A glutamate sits in the middle of this binding site, on a strand flanked by a loop and a helix that carries a lysine and several greasy side chains. It belongs to a RusA family crossover junction endodeoxyribonuclease from Roseobacteraceae, and the binder is a nanobody. Nothing here has been measured at the bench: every structure and outcome is a model's prediction.

The target sequence: MNDDVFHEVTLPLEFMVSGTPVSLQGSPKSKSAWKQEVRKAVHATVPEGAWLFEHKISVTIYDFPADTPAGDVDNIVKVILDAMNGTVYADDNQVARVAVQRFLPEEVANFTDPPNVVAKAMAIGDPPFVFIRVSDDPIGEAQ

The starting nanobody: EVQLVESGGGLVQAGGSLRLSCVASGIILSNVLIAWYRQPPGNERDWVATILGDIIGYADSVKGRFTVSRDNAKNTLYLQMNSLEPEDTATYYCWDSSSDIWGQGTLVTVSS

The two are predicted to dock like this:
Amino acid sequence: MNDDVFHEVTLPLEFMVSGTPVSLQGSPKSKSAWKQEVRKAVHATVPEGAWLFEHKISVTIYDFPADTPAGDVDNIVKVILDAMNGTVYADDNQVARVAVQRFLPEEVANFTDPPNVVAKAMAIGDPPFVFIRVSDDPIGEAQ
Amino acid sequence: EVQLVESGGGLVQAGGSLRLSCVASGIILSNVLIAWYRQPPGNERDWVATILGDIIGYADSVKGRFTVSRDNAKNTLYLQMNSLEPEDTATYYCWDSSSDIWGQGTLVTVSS
């Protein structure tokens, strides 16, 4: 292993953050704590001092809560994006696409043919957690 | 272009060991969720193990016998297989979640 080599932030980047994502309407303390968890997960893969990706990006968020009810799924997006600003990318306006999906425990238990990445995140993750993918997909790759 | 190339398969007697390799290009293995699968003759692909960063999970059938590791400098994923049984006979594949690309596979045959 060569831990001394400076590493550019290279996409695609995928990582898992343990815990319940904090809503935009959460307290400042809870948002700050959650952002710290997101940043810790990033730095487990991307060394401090790596160059930030400066082109357009797409962010996919899969949310796996431990139980129901959970807050509205769209309310978790902004806090996660803010945590990655300055660690993965330099400016929020680089985010051209966001996809977010919540997988409730009872839905996961009844999945008969989930997408493979969802199935493997479930296989190694321990709810609650989120799985995050950052990619340099062009704007025209709407799926 | 993402490419994954498995190697290290072969014929081994029950109780033996093998180490498989998956060499990647076009992606950084430490950045993405990567998995080992296997396909027994005439059957579907079965999940074996997954690694994402420091998080590793194993199928129940291989826990305690198989170990995943990664050499970041070589961009290579390993599967150490110990205490092999005839039921471990399969073609072994690595799979990259970010590209949905599979390697071409490496055949492991465990004889009794």

Residues are numbered sequentially along each chain, without an antibody scheme. That glutamate is the target's Glu14. Mutations are always in the binder, and each design is built on and compared with the best so far, the parent sequence.

As a result of L52I and S98A, much of the predicted affinity is lost, and no reliable pose emerges. The binder's Leu52, in CDR2, rests on the target's Glu14, Phe15, Met16 and Phe131, while Ser98 in CDR3 touches target Pro12. Isoleucine branches closer to the backbone and may fit poorly, though either mutation could be responsible.

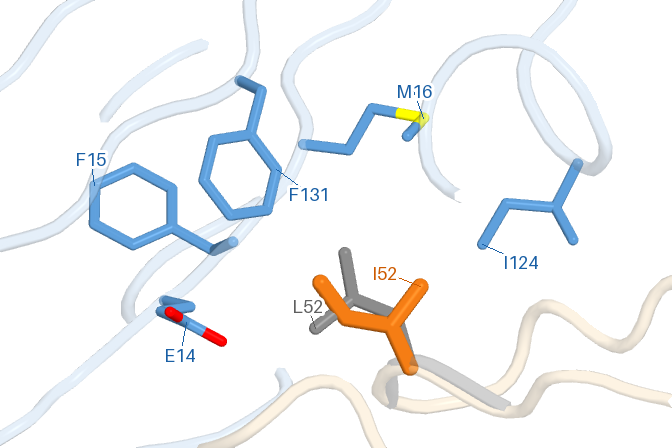
L52I laid onto the parent's pose near target Glu14, Met16 and Phe131, with the old side chain gray, the new one orange and target residues blue. Dashes in these pictures mark polar contacts in a single prediction; the text follows the consensus of the predictions, so the two can differ.

The thing to know about N31F with S97Y is that the pair sharply weakens the modelled interaction, leaving the pose uncertain. The binder's Asn31, in CDR1, hydrogen-bonds to the backbone of target Thr10, and Ser97 in CDR3 bonds to target Glu14 and Arg133. Two large rings may be hard to fit where small polar groups sat.

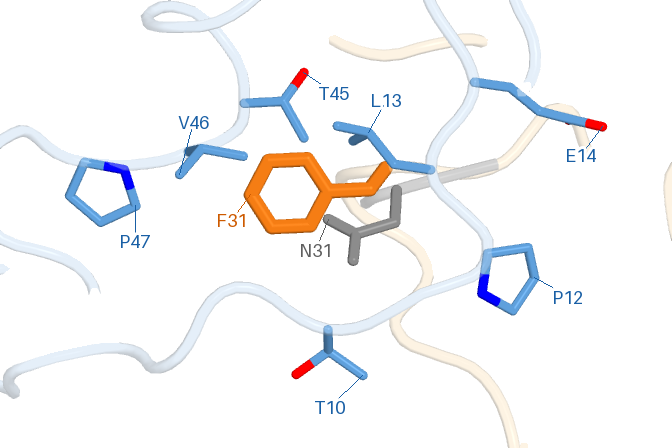
N31F laid onto the parent's pose near target Thr10, Leu13 and Thr45.

For S97T alone, computed binding is far weaker, with no trustworthy pose. Threonine keeps the hydroxyl and adds only a methyl, which suggests that space is tight beside the target's Glu14 and Val117.

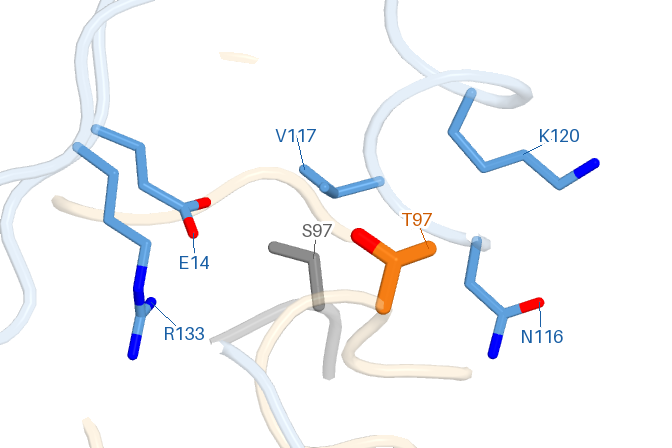
S97T with target Glu14, Val117 and Arg133.

W95L with S98T marks a large predicted regression from the parent sequence. The binder's Trp95, in CDR3, lies against target Asn116 and Val117. Leucine offers less surface there, and threonine adds a branch near target Pro12, but without a dependable pose their effects cannot be separated.

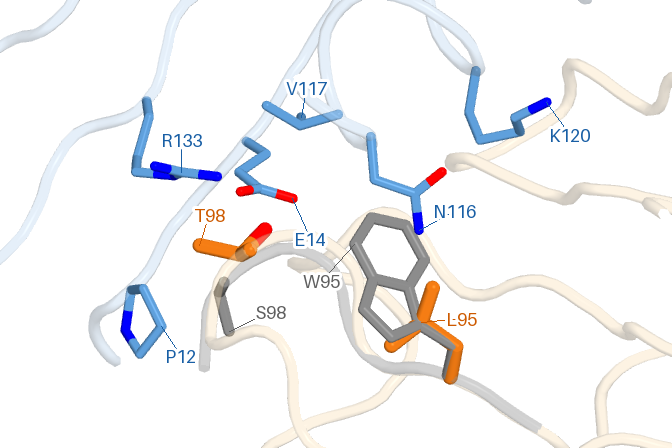
W95L and S98T laid onto the parent's pose near target Pro12, Asn116 and Val117.

With N31M and T50F, expected affinity drops steeply and the binder finds no convincing position. Methionine cannot donate a side-chain hydrogen bond to the target's Thr10 backbone. Phenylalanine may also crowd target Ile124, which the binder's Thr50 in CDR2 already touches.

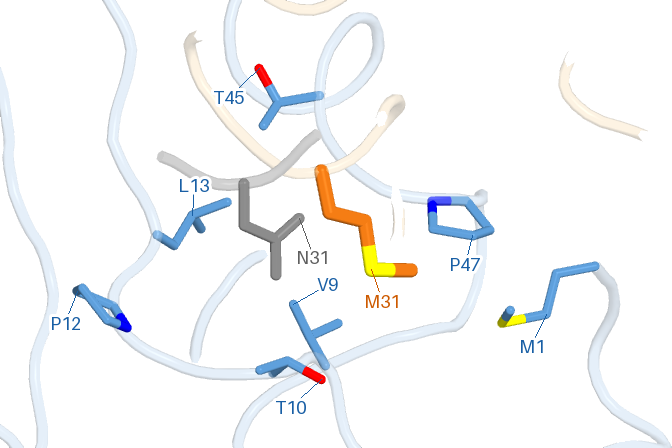
N31M with target Thr10, Leu13 and Thr45.

T50Q and G57M together greatly weaken the predicted interaction, and the pose is unresolved. Both lengthen CDR2 residues facing the target's Ile124, which the binder's Gly57 only grazes. There may be too little room against this helix.

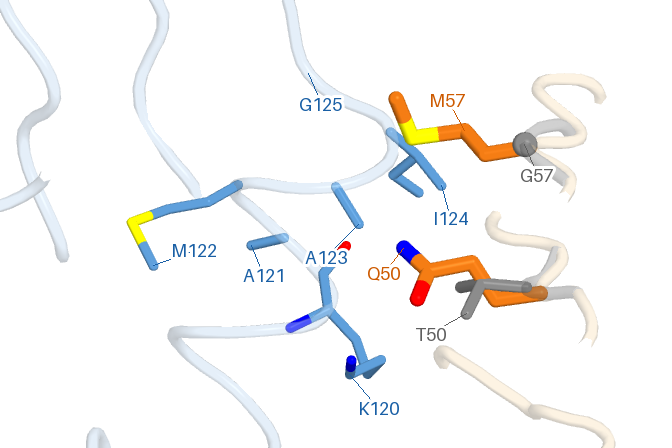
T50Q and G57M laid onto the parent's pose near target Lys120, Ala123 and Ile124.

Computed binding for L52M with W95L is much weaker, again without a credible pose. Flexible methionine may match the target's Phe15 and Met16 patch less well than leucine, but the simultaneous loss of the binder's Trp95 clouds that reading.

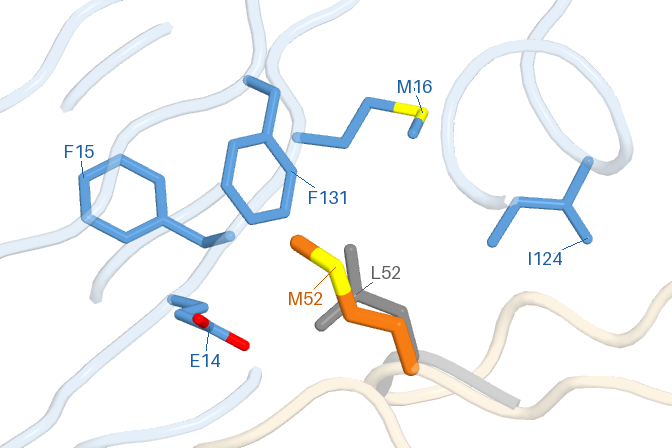
L52M laid onto the parent's pose near target Phe15, Met16 and Phe131.

Pairing L33Y with T50Q falls far below the parent sequence in the model, which cannot place the binder firmly. The binder's Leu33, in CDR1, bonds to target Glu14 through its backbone and nestles against target Lys120 and Phe131. Tyrosine and glutamine together may overfill the space beside the helix.

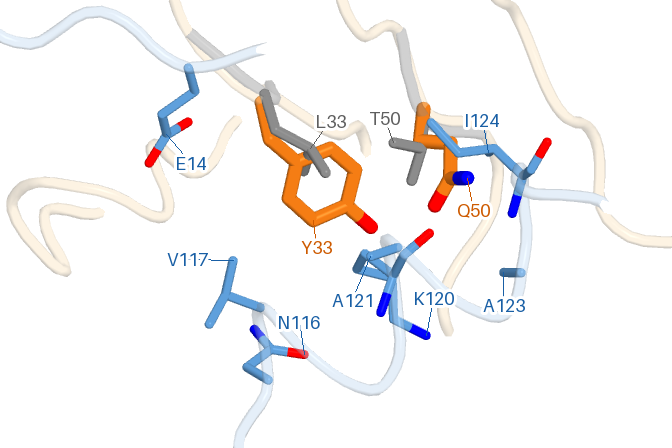
L33Y and T50Q laid onto the parent's pose near target Glu14, Lys120 and Ile124.

L33S costs a great deal of predicted affinity and yields no settled pose. Serine could still make the backbone bond to target Glu14, so the likely loss is leucine's hydrophobic packing on the target's Phe131 and the carbon stem of Lys120.

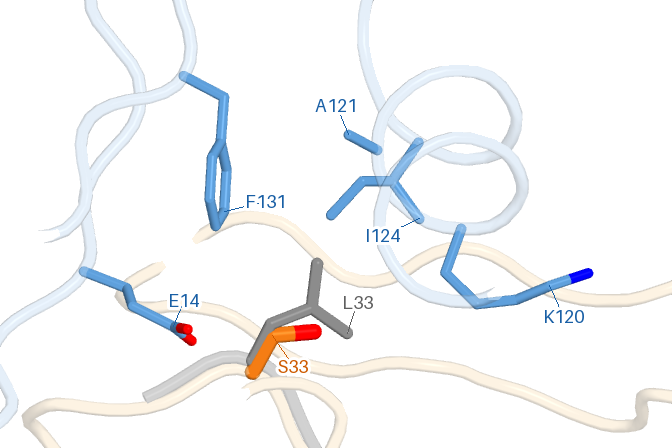
L33S laid onto the parent's pose near target Glu14, Lys120 and Phe131.

L52A with S98N severely weakens the modelled interaction, leaving the arrangement in doubt. Alanine probably cannot cover the target's Phe15, Met16 and Phe131, although the larger asparagine beside target Pro12 may contribute too.

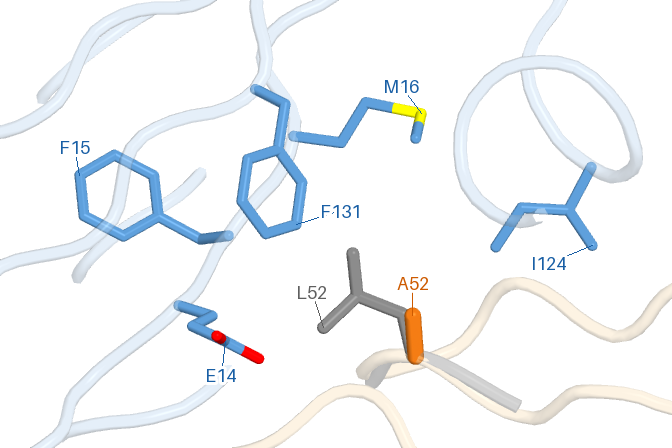
L52A laid onto the parent's pose near target Phe15, Met16 and Phe131.

For G57A, the computation gives far weaker binding and no reliable pose. The binder's Gly57 hardly reaches target Ile124, so its contacts do not explain this. Perhaps CDR2 needs a backbone shape that glycine allows, or has no room for a methyl.

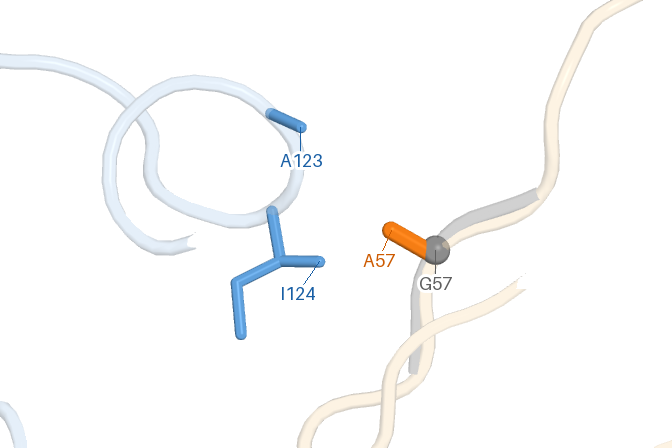
G57A laid onto the parent's pose near target Ala123 and Ile124.

N31H with I55F is a predicted improvement and becomes the parent sequence. The binder's His31 keeps the hydrogen bond to the target's Thr10 backbone, the backbone pairing with Glu14 and the contacts with Leu13 and Thr45, while adding packing on Thr10. In CDR2, Phe55 covers target Met16 and Ile124 as isoleucine did, though Leu33 loses touch with target Phe131. A ring that still donates a hydrogen bond and a broader hydrophobic face are both plausible gains, and neither is tested alone.

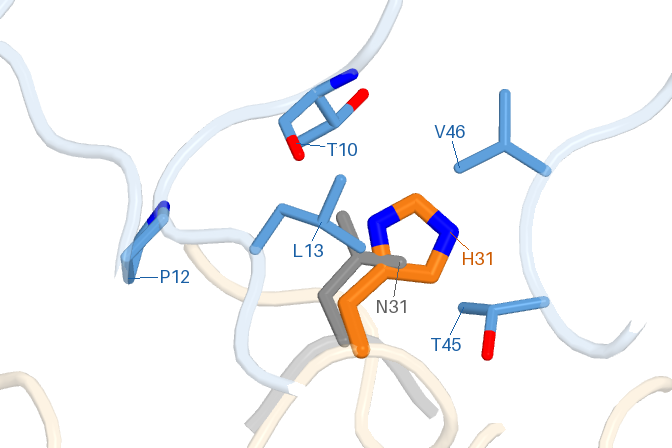
N31H with target Thr10, Leu13 and Thr45.

As a result of T50A, predicted affinity rises, and the mutation is carried forward. The binder's Thr50 pressed on target Ile124, whereas alanine only brushes it and Lys120. The binder's Leu33 now reaches Ile124, while Val32 leaves target Pro12. Trimming one side chain seems to let a more hydrophobic neighbor settle against the helix.

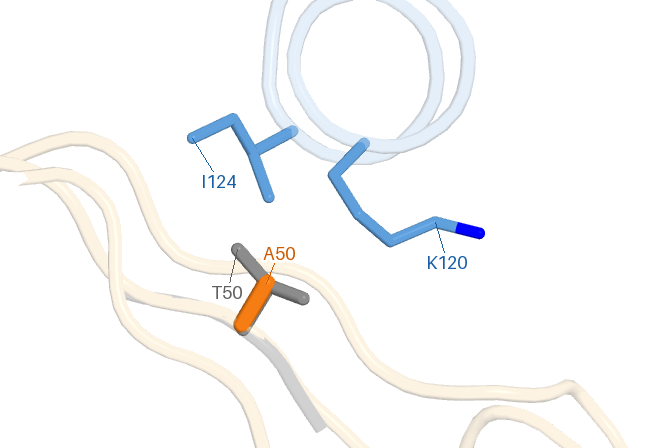
T50A with target Lys120 and Ile124.

H31R with A50T weakens the modelled interaction, so the parent sequence stays. Arginine keeps the bond to the target's Thr10 backbone and adds another to that residue, but gives up packing on Thr10 and Thr45. With threonine restored, the binder's Val32 regains target Pro12 and Leu33 loses target Ile124. Undoing the helpful T50A may be explanation enough.

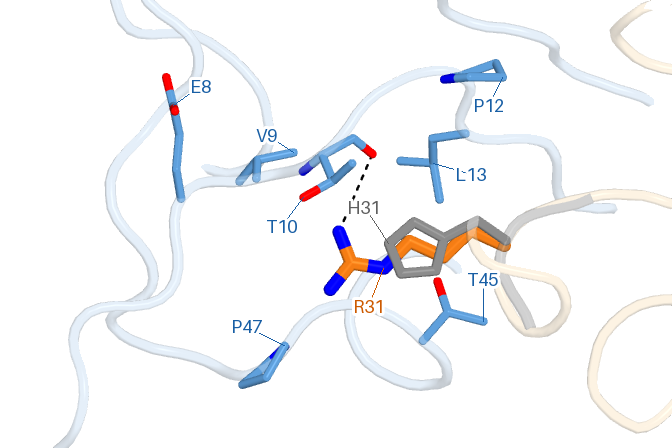
H31R with target Thr10, Leu13 and Thr45.

Computed binding for L33D with G57L is far weaker, and no firm pose appears. Aspartate puts a negative charge near target Glu14, where leucine packed on target Lys120 and Ile124. G57L adds bulk where even alanine fared badly, so either could be at fault.

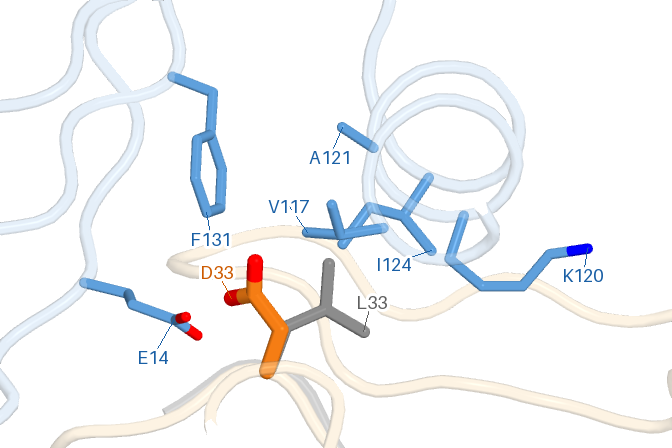
L33D laid onto the parent's pose near target Glu14, Lys120 and Ile124.

S97T, tried on the updated parent sequence, is a large predicted step backward. Serine bonded to target Glu14 and Arg133 and packed on Val117; threonine merely skims Val117 and Lys120. The binder's Tyr37 gains a hydrogen bond and packing with target Lys120, but His31, Val32 and Trp95 each lose a contact. The extra methyl appears to unsettle the wider interface.

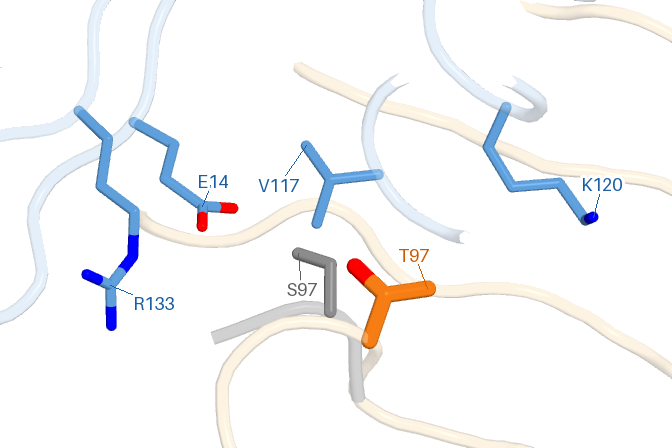
S97T with target Glu14, Val117, Lys120 and Arg133.

With S30H and W95E, predicted affinity is gained, and both join the parent sequence. In CDR1, the binder's His30 packs on target Thr45, which serine scarcely reached. Glu95 trades tryptophan's packing on target Asn116, Val117 and Lys120 for a hydrogen bond to Asn116, and its charge may suit the nearby lysine.

The surroundings shift too. The binder's Val32 gains target Pro12, Leu33 gains Ala121, and Tyr37 bonds to Lys120. Binder Ser98 leaves Pro12, and Ser97 drops its bonds to target Glu14 and Arg133, so those particular bonds seem dispensable. The credit cannot be divided between the two mutations.

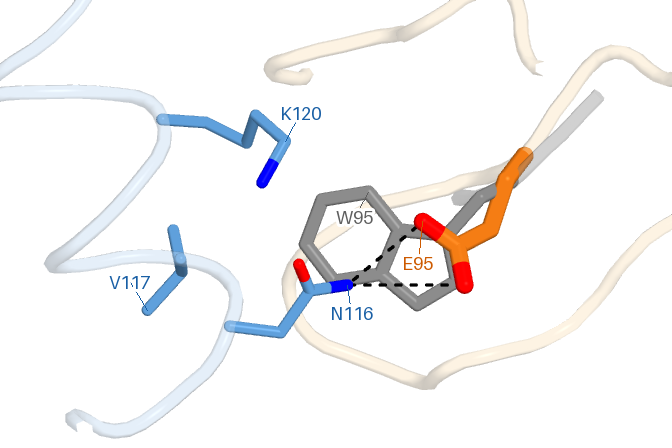
W95E with target Asn116, Val117 and Lys120.

E95P with S97L greatly weakens the predicted interaction, and the parent sequence stands. Proline makes no lasting contact where glutamate bonded to target Asn116. Leucine packs on target Asn116 and Lys120 but lacks serine's backbone bond to Asn116 and its contact with Val117. The binder's Tyr37 also loses Asn116, and Ser98 loses Val117. Binder Asp96 no longer sits close to the like-charged target Glu14, but that relief seems small beside the missing hydrogen bonds.

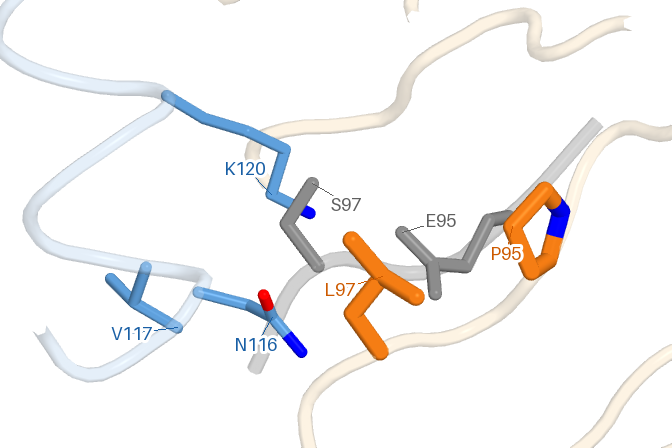
E95P and S97L with target Asn116, Val117 and Lys120.

The best design overall carries S30H, N31H, T50A, I55F and W95E. It is predicted to bind far better than the start, with a confidently modelled interface.

Its sequence: EVQLVESGGGLVQAGGSLRLSCVASGIILHHVLIAWYRQPPGNERDWVAAILGDFIGYADSVKGRFTVSRDNAKNTLYLQMNSLEPEDTATYYCEDSSSDIWGQGTLVTVSS

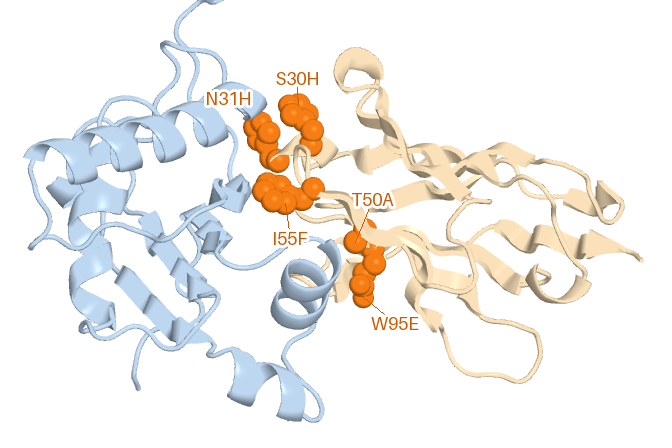
The final complex, with the target pale blue, the binder pale orange and side chains that differ from the start as orange spheres.

Along the target's loop and strand, the predictions favor backbone hydrogen bonds from binder positions 31 and 33 to Glu14, and a side chain at 31 that both packs and donates a bond to the Thr10 backbone. Histidine serves there, with another at 30 against target Thr45. The target's Phe15, Met16, Ile124 and Phe131 call for hydrophobic cover, supplied by binder Leu33, Leu52 and Phe55, with a small alanine at 50 making room.

Around the target's Asn116 and Lys120, the predictions favor polar partners. The binder's framework Tyr37 bonds to both, while Glu95, Asp100 and the backbone of Ser97 bond to Asn116, and Ser98 now bonds to target Glu14. The clearest things to avoid, each tested alone, are serine at binder position 33, threonine at 97 and even alanine at 57. Bulk at 50, larger residues at 97 and replacements for Leu52 also look unfavorable, though that evidence comes only from paired mutations.